# Designing a nanobody against a bacterial DUF1697 domain-containing protein

Target, a DUF1697 domain-containing protein: MGGNCRGNPFTDEAKSDAAHLLVVFLKGAPDRKKVITLEKAIVGREHIHAKGRQLYIVYPDGIGRSRLTNSLIERKLETDGTARNWNTMLKVAALTA

Starting nanobody binder, numbered sequentially along the chain: DVQLVESGGGLVNPGGSLRLSCAASGRSISDYNMGWFRQAPGKEREFVVAIVGSFVIDDAVSLEGRFTISRDNAKNTVYLQINSLRPEDTAVYYCASVRLRDDGPYSSVNGWDYWGQGTLVTVSS

Modelled complex:
């Protein structure tokens, strides 16, 4: 859970639409060029922010129909990852306090 | 529209494992987000885990690695594997679905349109 809540730039979404905010924990930190390539592949209203081995994603139009899929993320970043919902992150942080 | 039927519940000892099934009919599960909820005696129905689009979305309970969702599109069936069962896992387990385009808050019962009637899991104390 390394990067935790402090790396999340989507503070408004964390407060008002946390169900559509994901954190992907990557096996490796993607270089900046790969993150830019992923950003250019986004066809919807999704926003991403990479910090270290964490990728924060907001899905304003929902996750289910989004073309910003796990497989696209893994292909463009050339690394695997595990996604967790923001509310899950908050529950884990509270347990460690 | 889609009809869901859970099975596989029963009485198990603590530390045991159980695999629940949710057989769907009427429509293909490939067109739906699929999820599992549970309701313990005297409690509200609570979210466990779901496949939402291409992601598995879990709650803090699922982070212990004890609850694993999977699906088999050829059998039109979703599964919940529960390992290391504990008495607090005693609940009726419900399968739920919502169309991919109609998704909403996944941790709330209000985000899901179609429900099975549930299957009871009892973990002896």

All structures here are computed, and whether a change strengthens, weakens or preserves binding is a prediction rather than a measurement.

## CDR2 at the target's Lys91 and around Leu22

The first mutant, D59Y, replaces the binder's Asp59, which forms a salt bridge with the target's Lys91. It is predicted to bind worse than the parent, meaning the best design so far, here the starting nanobody. No reliable pose emerges, but tyrosine has no charge to offer the lysine, which probably explains the loss. The parent stays.

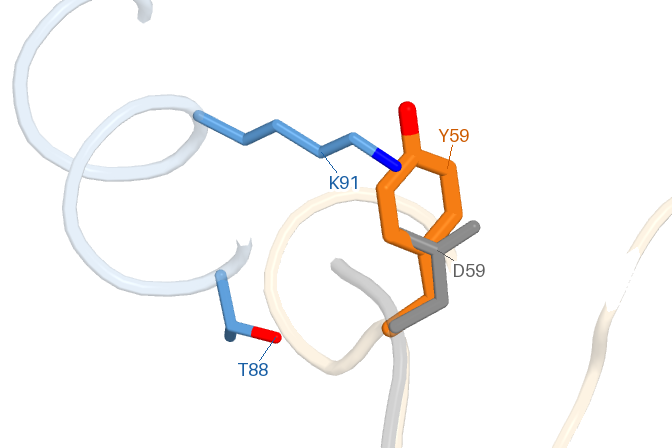
D59Y laid onto the parent's pose near the target's Thr88 and Lys91, with the old side chain gray, the new one orange and target residues blue. Here and below, any dashes link polar atoms that lie close in one sampled model; the text counts only contacts that most of the models share.

F55W enlarges the binder's Phe55, which nestles among the target's Leu22, Tyr59, Ile63, Asn70, Ile73 and Ala83. With tryptophan in place, modelled binding is about the same. The new ring reaches the target's Val24 and hydrogen-bonds to its Tyr59, but leaves Ile63. These gains and losses may cancel in this largely hydrophobic pocket, and Phe55 is kept.

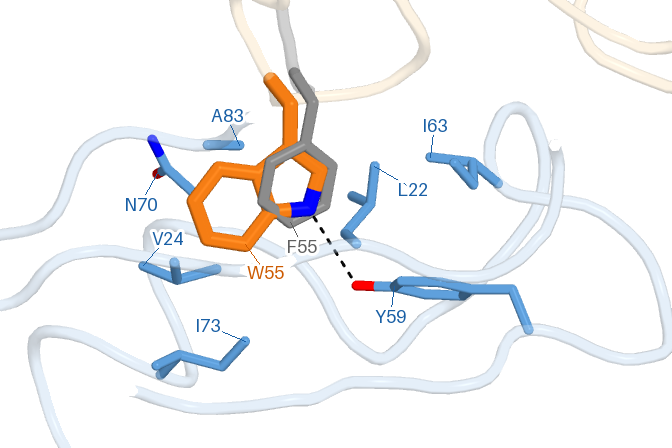
F55W among the target's Leu22, Val24, Tyr59, Ile63, Asn70, Ile73 and Ala83.

F55Y adds a hydroxyl to the same buried phenylalanine. The mutant is expected to bind more loosely, and its pose is uncertain. Since the larger tryptophan is tolerated, size alone is an unlikely cause. More plausibly, the hydroxyl ends up in nonpolar surroundings without a good partner. The change is dropped.

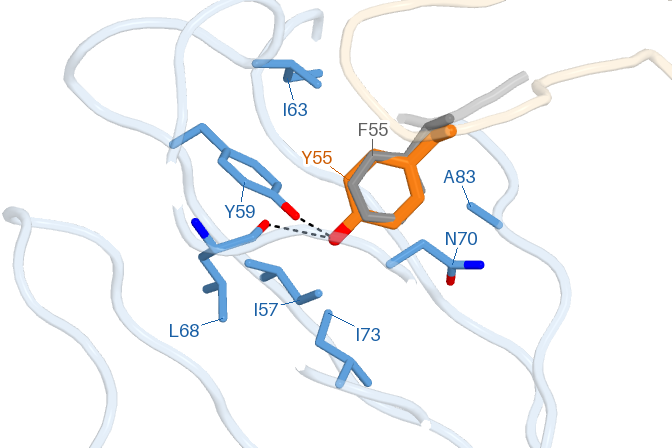
F55Y with the target's Tyr59, Ile63, Leu68, Asn70, Ile73 and Ala83.

D59E lengthens the binder's acidic partner for the target's Lys91. The predicted strength of binding holds steady. Glutamate keeps the salt bridge and also touches the target's Thr88, while the binder's Leu100 picks up the target's Arg65. Set beside D59Y, this suggests that charge matters more than reach here. Asp59 stays.

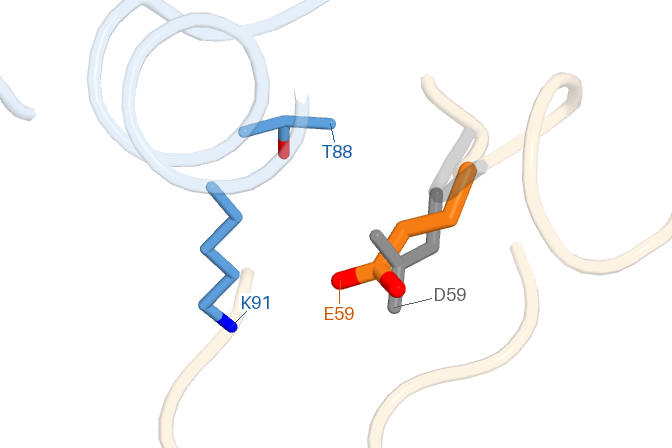
D59E near the target's Thr88 and Lys91, with the parent laid onto the new pose.

## CDR3 between the target's His20, Ile63 and Asn85

Y106M replaces the binder's Tyr106, which rests against the target's Ile63. This mutant is predicted to bind better and becomes the parent. Methionine lies against the target's Asn85 instead. A flexible chain may settle more easily here, although swapping one contact for another does not by itself explain the gain.

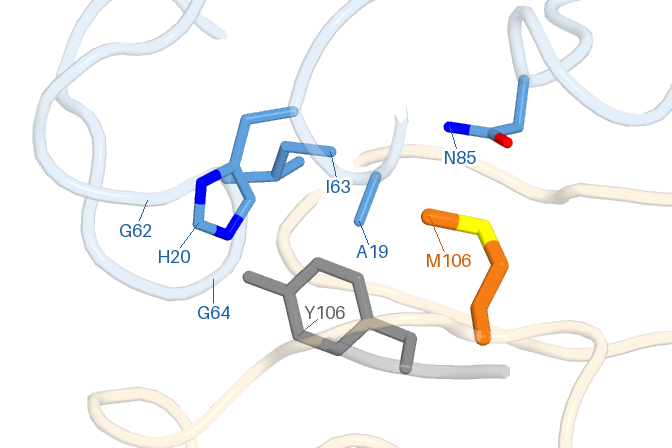
Y106M with the target's Ala19, His20, Gly62, Ile63, Gly64 and Asn85.

D103G removes the side chain of the binder's Asp103. This residue lies against the target's Gly62 and Ile63, hydrogen-bonds to the Ile63 backbone, and uses its own backbone to bond to the target's His20. With glycine in place, computed binding is weaker, so Asp103 stays. Only a glancing contact with His20 survives. The carboxylate probably anchors CDR3 to the target's exposed backbone, and glycine may also loosen the loop.

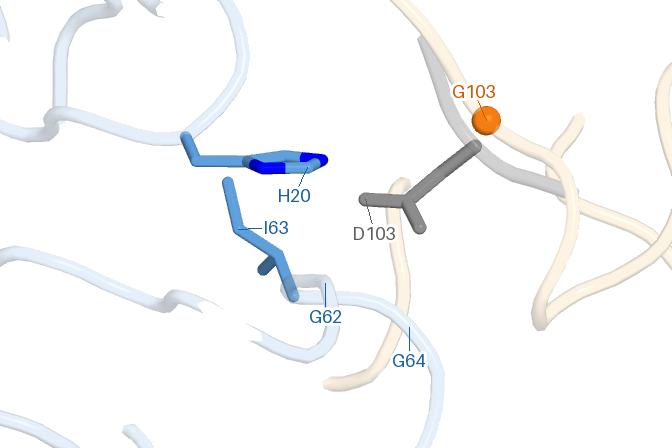
D103G beside the target's His20, Gly62, Ile63 and Gly64.

## Binder loops around the target's Ala19, Ile63 and Asn70

V52T+F55L alters the binder's Val52, which touches the target's Ile63, together with Phe55 in the hydrophobic pocket. The mutant is expected to bind far more loosely and is discarded. It has no dependable pose. Threonine brings a hydroxyl to a nonpolar contact and leucine fills less space than an aromatic ring, so either or both could be responsible.

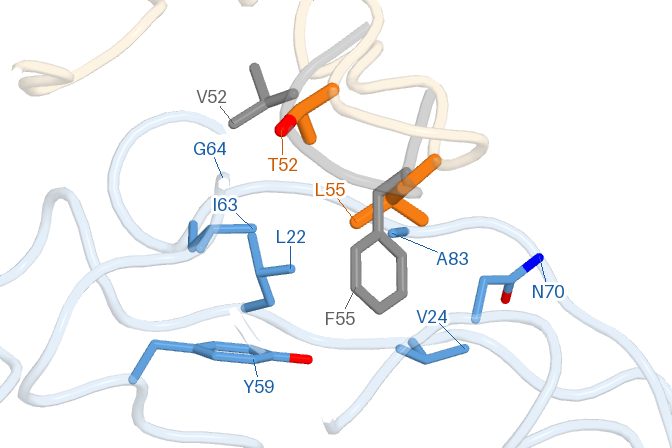
V52T+F55L laid onto the parent's pose among the target's Leu22, Val24, Tyr59, Ile63, Asn70 and Ala83.

G104W puts a large ring on the binder's Gly104, which only grazes the target's Ala19 and His20. Predicted binding falls sharply, with no convincing pose, and glycine is retained. A light contact need not mean spare room: tryptophan may collide with the target, or the loop may need a backbone shape that glycine adopts most easily.

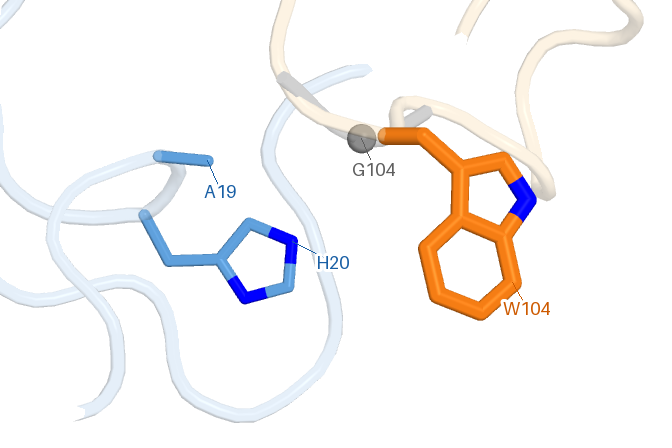
G104W next to the target's Ala19 and His20.

S54H replaces the binder's Ser54, which sits against the target's Thr69 and hydrogen-bonds to the backbone of Asn70. The mutant is predicted to bind much worse and is set aside. Its placement is uncertain, but an imidazole ring is probably too large to fit where a small hydroxyl meets the target's main chain.

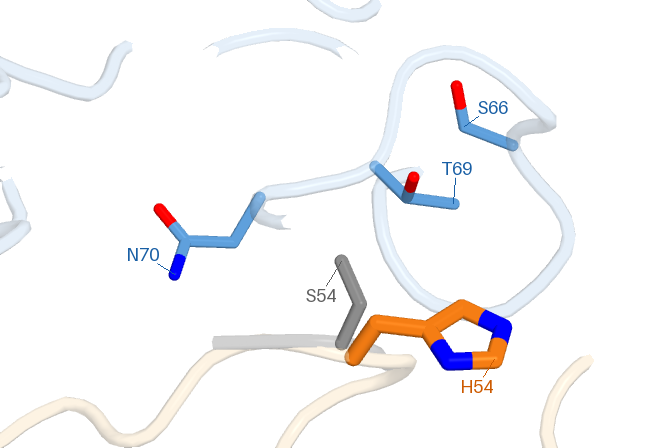
S54H near the target's Ser66, Thr69 and Asn70.

S54N offers a smaller polar replacement for the same serine against the target's Thr69 and Asn70. With asparagine in place, modelled binding is also much weaker, and no pose can be trusted. The ability to hydrogen-bond seems insufficient without serine's short reach and geometry. Ser54 stays.

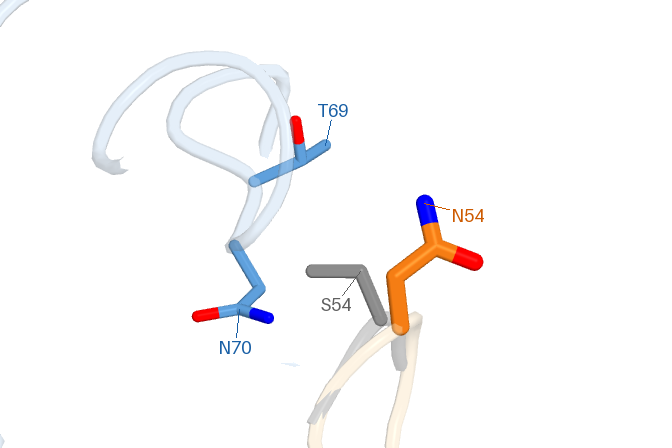
S54N beside the target's Thr69 and Asn70.

S54G+D103Y changes both of the binder's links to the target's backbone, Ser54 at Asn70 and Asp103 at Ile63. The mutant is expected to bind far more loosely, lacks a reliable pose and is dropped. Glycine has no hydroxyl and tyrosine cannot mimic a compact carboxylate. Both anchors are probably lost, though their shares of the damage cannot be separated.

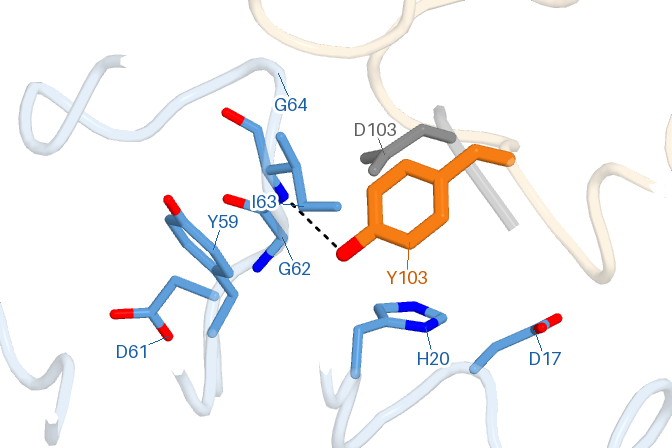
D103Y, from the S54G+D103Y mutant, with the target's His20, Tyr59, Gly62, Ile63 and Gly64.

## The target's Arg84–Asn85 strand and its Gly64 loop

D58P replaces the binder's Asp58, which forms a salt bridge with the target's Arg84. The predicted strength of binding grows greatly, and this mutant becomes the parent. The salt bridge is gone, but the backbone of Pro58 hydrogen-bonds to the target's Thr88, and the binder's Ala60 now meets the target's Lys91. Proline may hold CDR2 in a shape that suits this surface, which could be worth more than an ion pair competing with water.

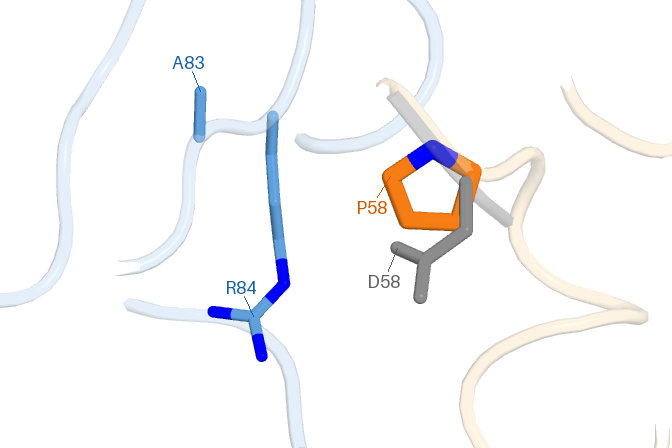
D58P beside the target's Ala83 and Arg84.

P105S+M106Y alters the binder's Pro105, which touches the target's Ala19, and restores tyrosine in place of Met106, which touches the target's Asn85. The mutant is predicted to bind about as well, so the parent is unchanged. Ser105 makes no lasting contact, while Tyr106 lies against both target residues and hydrogen-bonds to Asn85 and the Ala19 backbone. The changes may offset each other, and methionine's earlier advantage may depend on its neighbors.

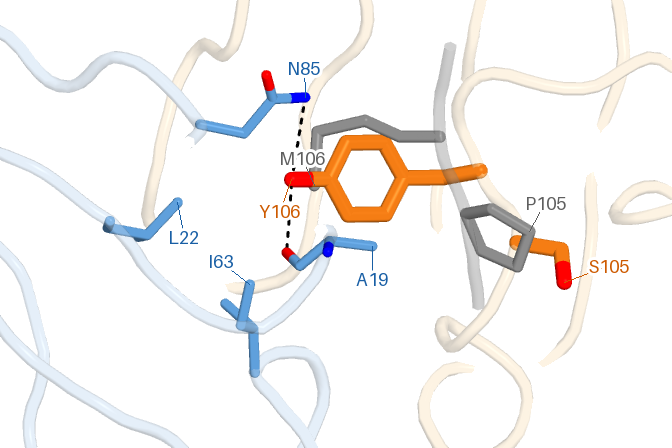
P105S+M106Y with the target's Ala19, Leu22, Ile63 and Asn85.

L100A shortens the binder's Leu100, which lies against the target's Gly64. With alanine in place, computed binding is weaker, and leucine is kept. Alanine still touches Gly64, so the contacts alone do not explain the loss. Leucine may cover more of that surface or help support CDR3.

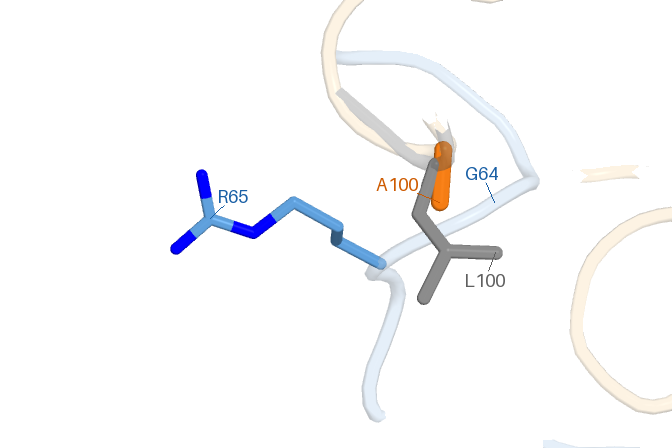
L100A near the target's Gly64 and Arg65.

I57P replaces the binder's Ile57, which contacts the target's Leu22, Arg84 and Asn85. The mutant is expected to bind far more loosely and is discarded. No credible pose is found. Proline probably sacrifices isoleucine's nonpolar reach and may distort the backbone next to Pro58, so its benefit at one position does not transfer to the neighbor.

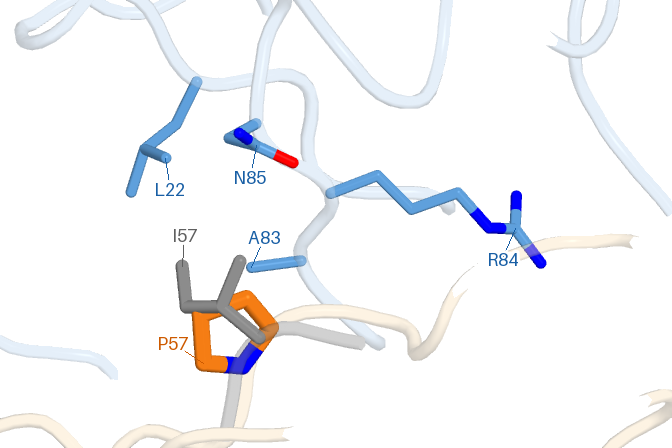
I57P laid onto the parent's pose by the target's Leu22, Ala83, Arg84 and Asn85.

L100S puts a small polar residue where the binder's Leu100 meets the target's Gly64. Predicted binding drops steeply, and Leu100 stays. Serine still touches Gly64 and the binder's Phe55 gains the target's Thr69, but the binder's Asp103 loses its contact with Gly62 and its backbone-mediated hydrogen bonds to His20 and Ile63 on the target. Together with L100A, this suggests that nonpolar bulk here helps position the Asp103 anchor.

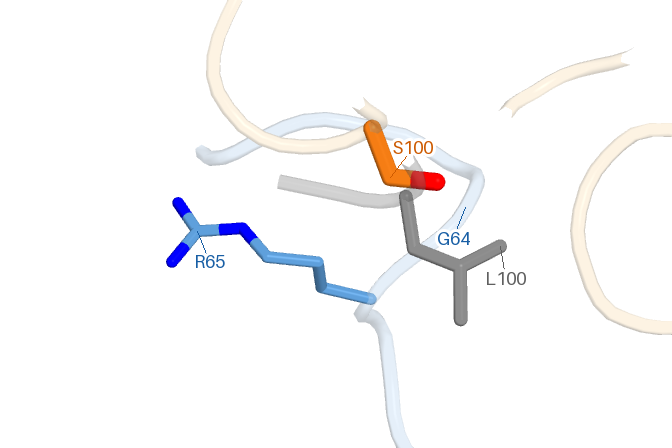
L100S near the target's Gly64 and Arg65.

P58R replaces the binder's Pro58, whose backbone hydrogen-bonds to the target's Thr88. This mutant is predicted to bind much worse, so proline remains. Arginine brings positive charge close to the target's Arg84. The binder also loses the contacts of Ala60 and Arg101 with the target's Lys91 and Arg65, and a hydrogen bond from Asp103 to the target's His20. Repulsion and lost rigidity may together unseat both loops.

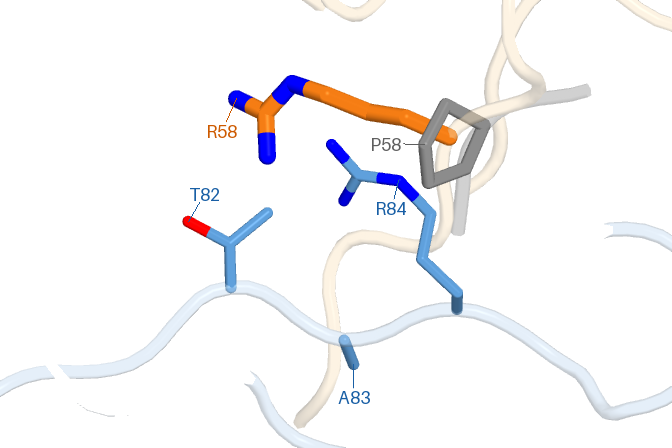
P58R beside the target's Thr82, Ala83 and Arg84.

## Around the target's Gly64 and Arg65

R101E+D113H reverses the charge of the binder's Arg101, which lies against the target's Arg65, and replaces the binder's Asp113, which has no steady contact with the target. With both in place, modelled binding is stronger, and the mutant becomes the parent. Glu101 keeps the contact with Arg65 and adds a salt bridge, while the binder's Ile57 gains the target's Ala83. His113 stays out of steady contact. Turning repulsion into attraction is the likeliest explanation, but neither change is tested alone.

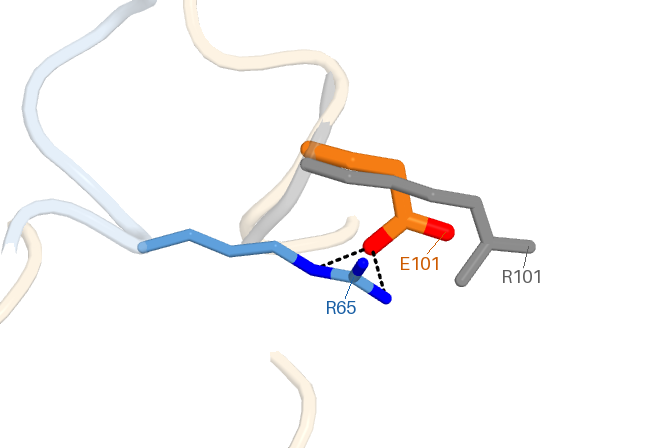
R101E, from the R101E+D113H mutant, facing the target's Arg65.

G53L+V56T alters the binder's Gly53, which brushes the target's Ile63 and Gly64, and Val56, which brushes the target's Ala83. The mutant is expected to bind far more loosely, has no dependable pose and is dropped. Leucine may crowd the loop beside Ser54, or threonine may disturb a nonpolar spot next to Phe55. The paired change cannot tell these apart.

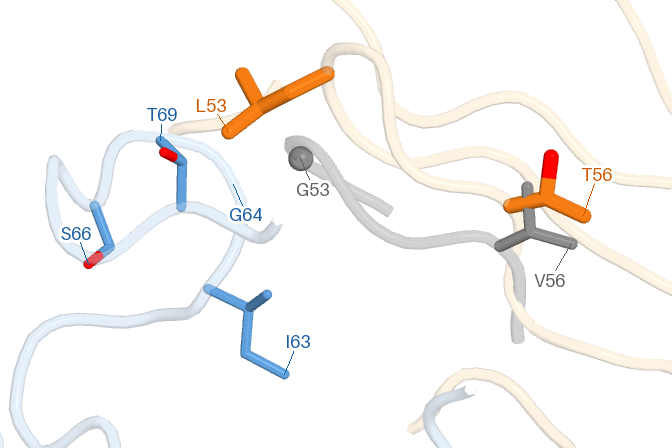
G53L+V56T laid onto the parent's pose near the target's Ile63, Gly64, Ser66 and Thr69.

## The assembled interface

The best design overall carries D58P+R101E+Y106M+D113H. It is predicted to bind far better than the starting nanobody, and its interface is modelled with confidence.

Its sequence is: DVQLVESGGGLVNPGGSLRLSCAASGRSISDYNMGWFRQAPGKEREFVVAIVGSFVIPDAVSLEGRFTISRDNAKNTVYLQINSLRPEDTAVYYCASVRLEDDGPMSSVNGWHYWGQGTLVTVSS

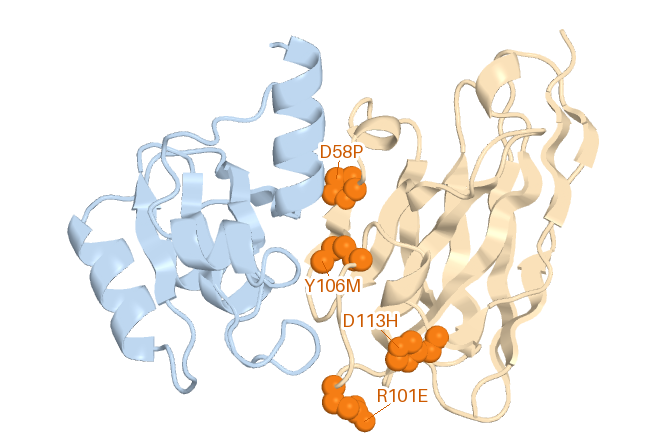
The whole final complex, with the target pale blue, the binder pale orange and side chains that differ from the start shown as orange spheres.

## What this target wants from a binder

The predictions favor an aromatic residue at binder position 55, filling the target's pocket around Leu22, Ile73 and Ala83. Phenylalanine and tryptophan serve about equally, whereas tyrosine fares worse. Nearby, the binder's Val52 and Ile57 supply nonpolar contacts, and Pro58 brings the largest predicted gain, probably by shaping CDR2.

They also favor short polar side chains against the target's exposed backbone: the binder's Ser54 at Asn70, and its Asp103 at Ile63 and Gly64, with Leu100 apparently supporting the latter. Acidic residues suit the target's basic ones, with aspartate or glutamate at binder position 59 facing Lys91 and, on the evidence of a paired change, glutamate at 101 facing Arg65. The target's Arg84 needs no acidic partner. Binder position 106, by the target's Asn85, accepts methionine, or tyrosine when accompanied by Ser105.

In the binder, the predictions argue against replacing Ser54 or Asp103, shrinking Leu100, or putting tyrosine at 59, proline at 57, arginine at 58 or tryptophan at 104. The paired changes V52T+F55L and G53L+V56T are also best avoided. Even the lightly touching glycines at 53 and 104 should not be assumed to leave room for a larger side chain.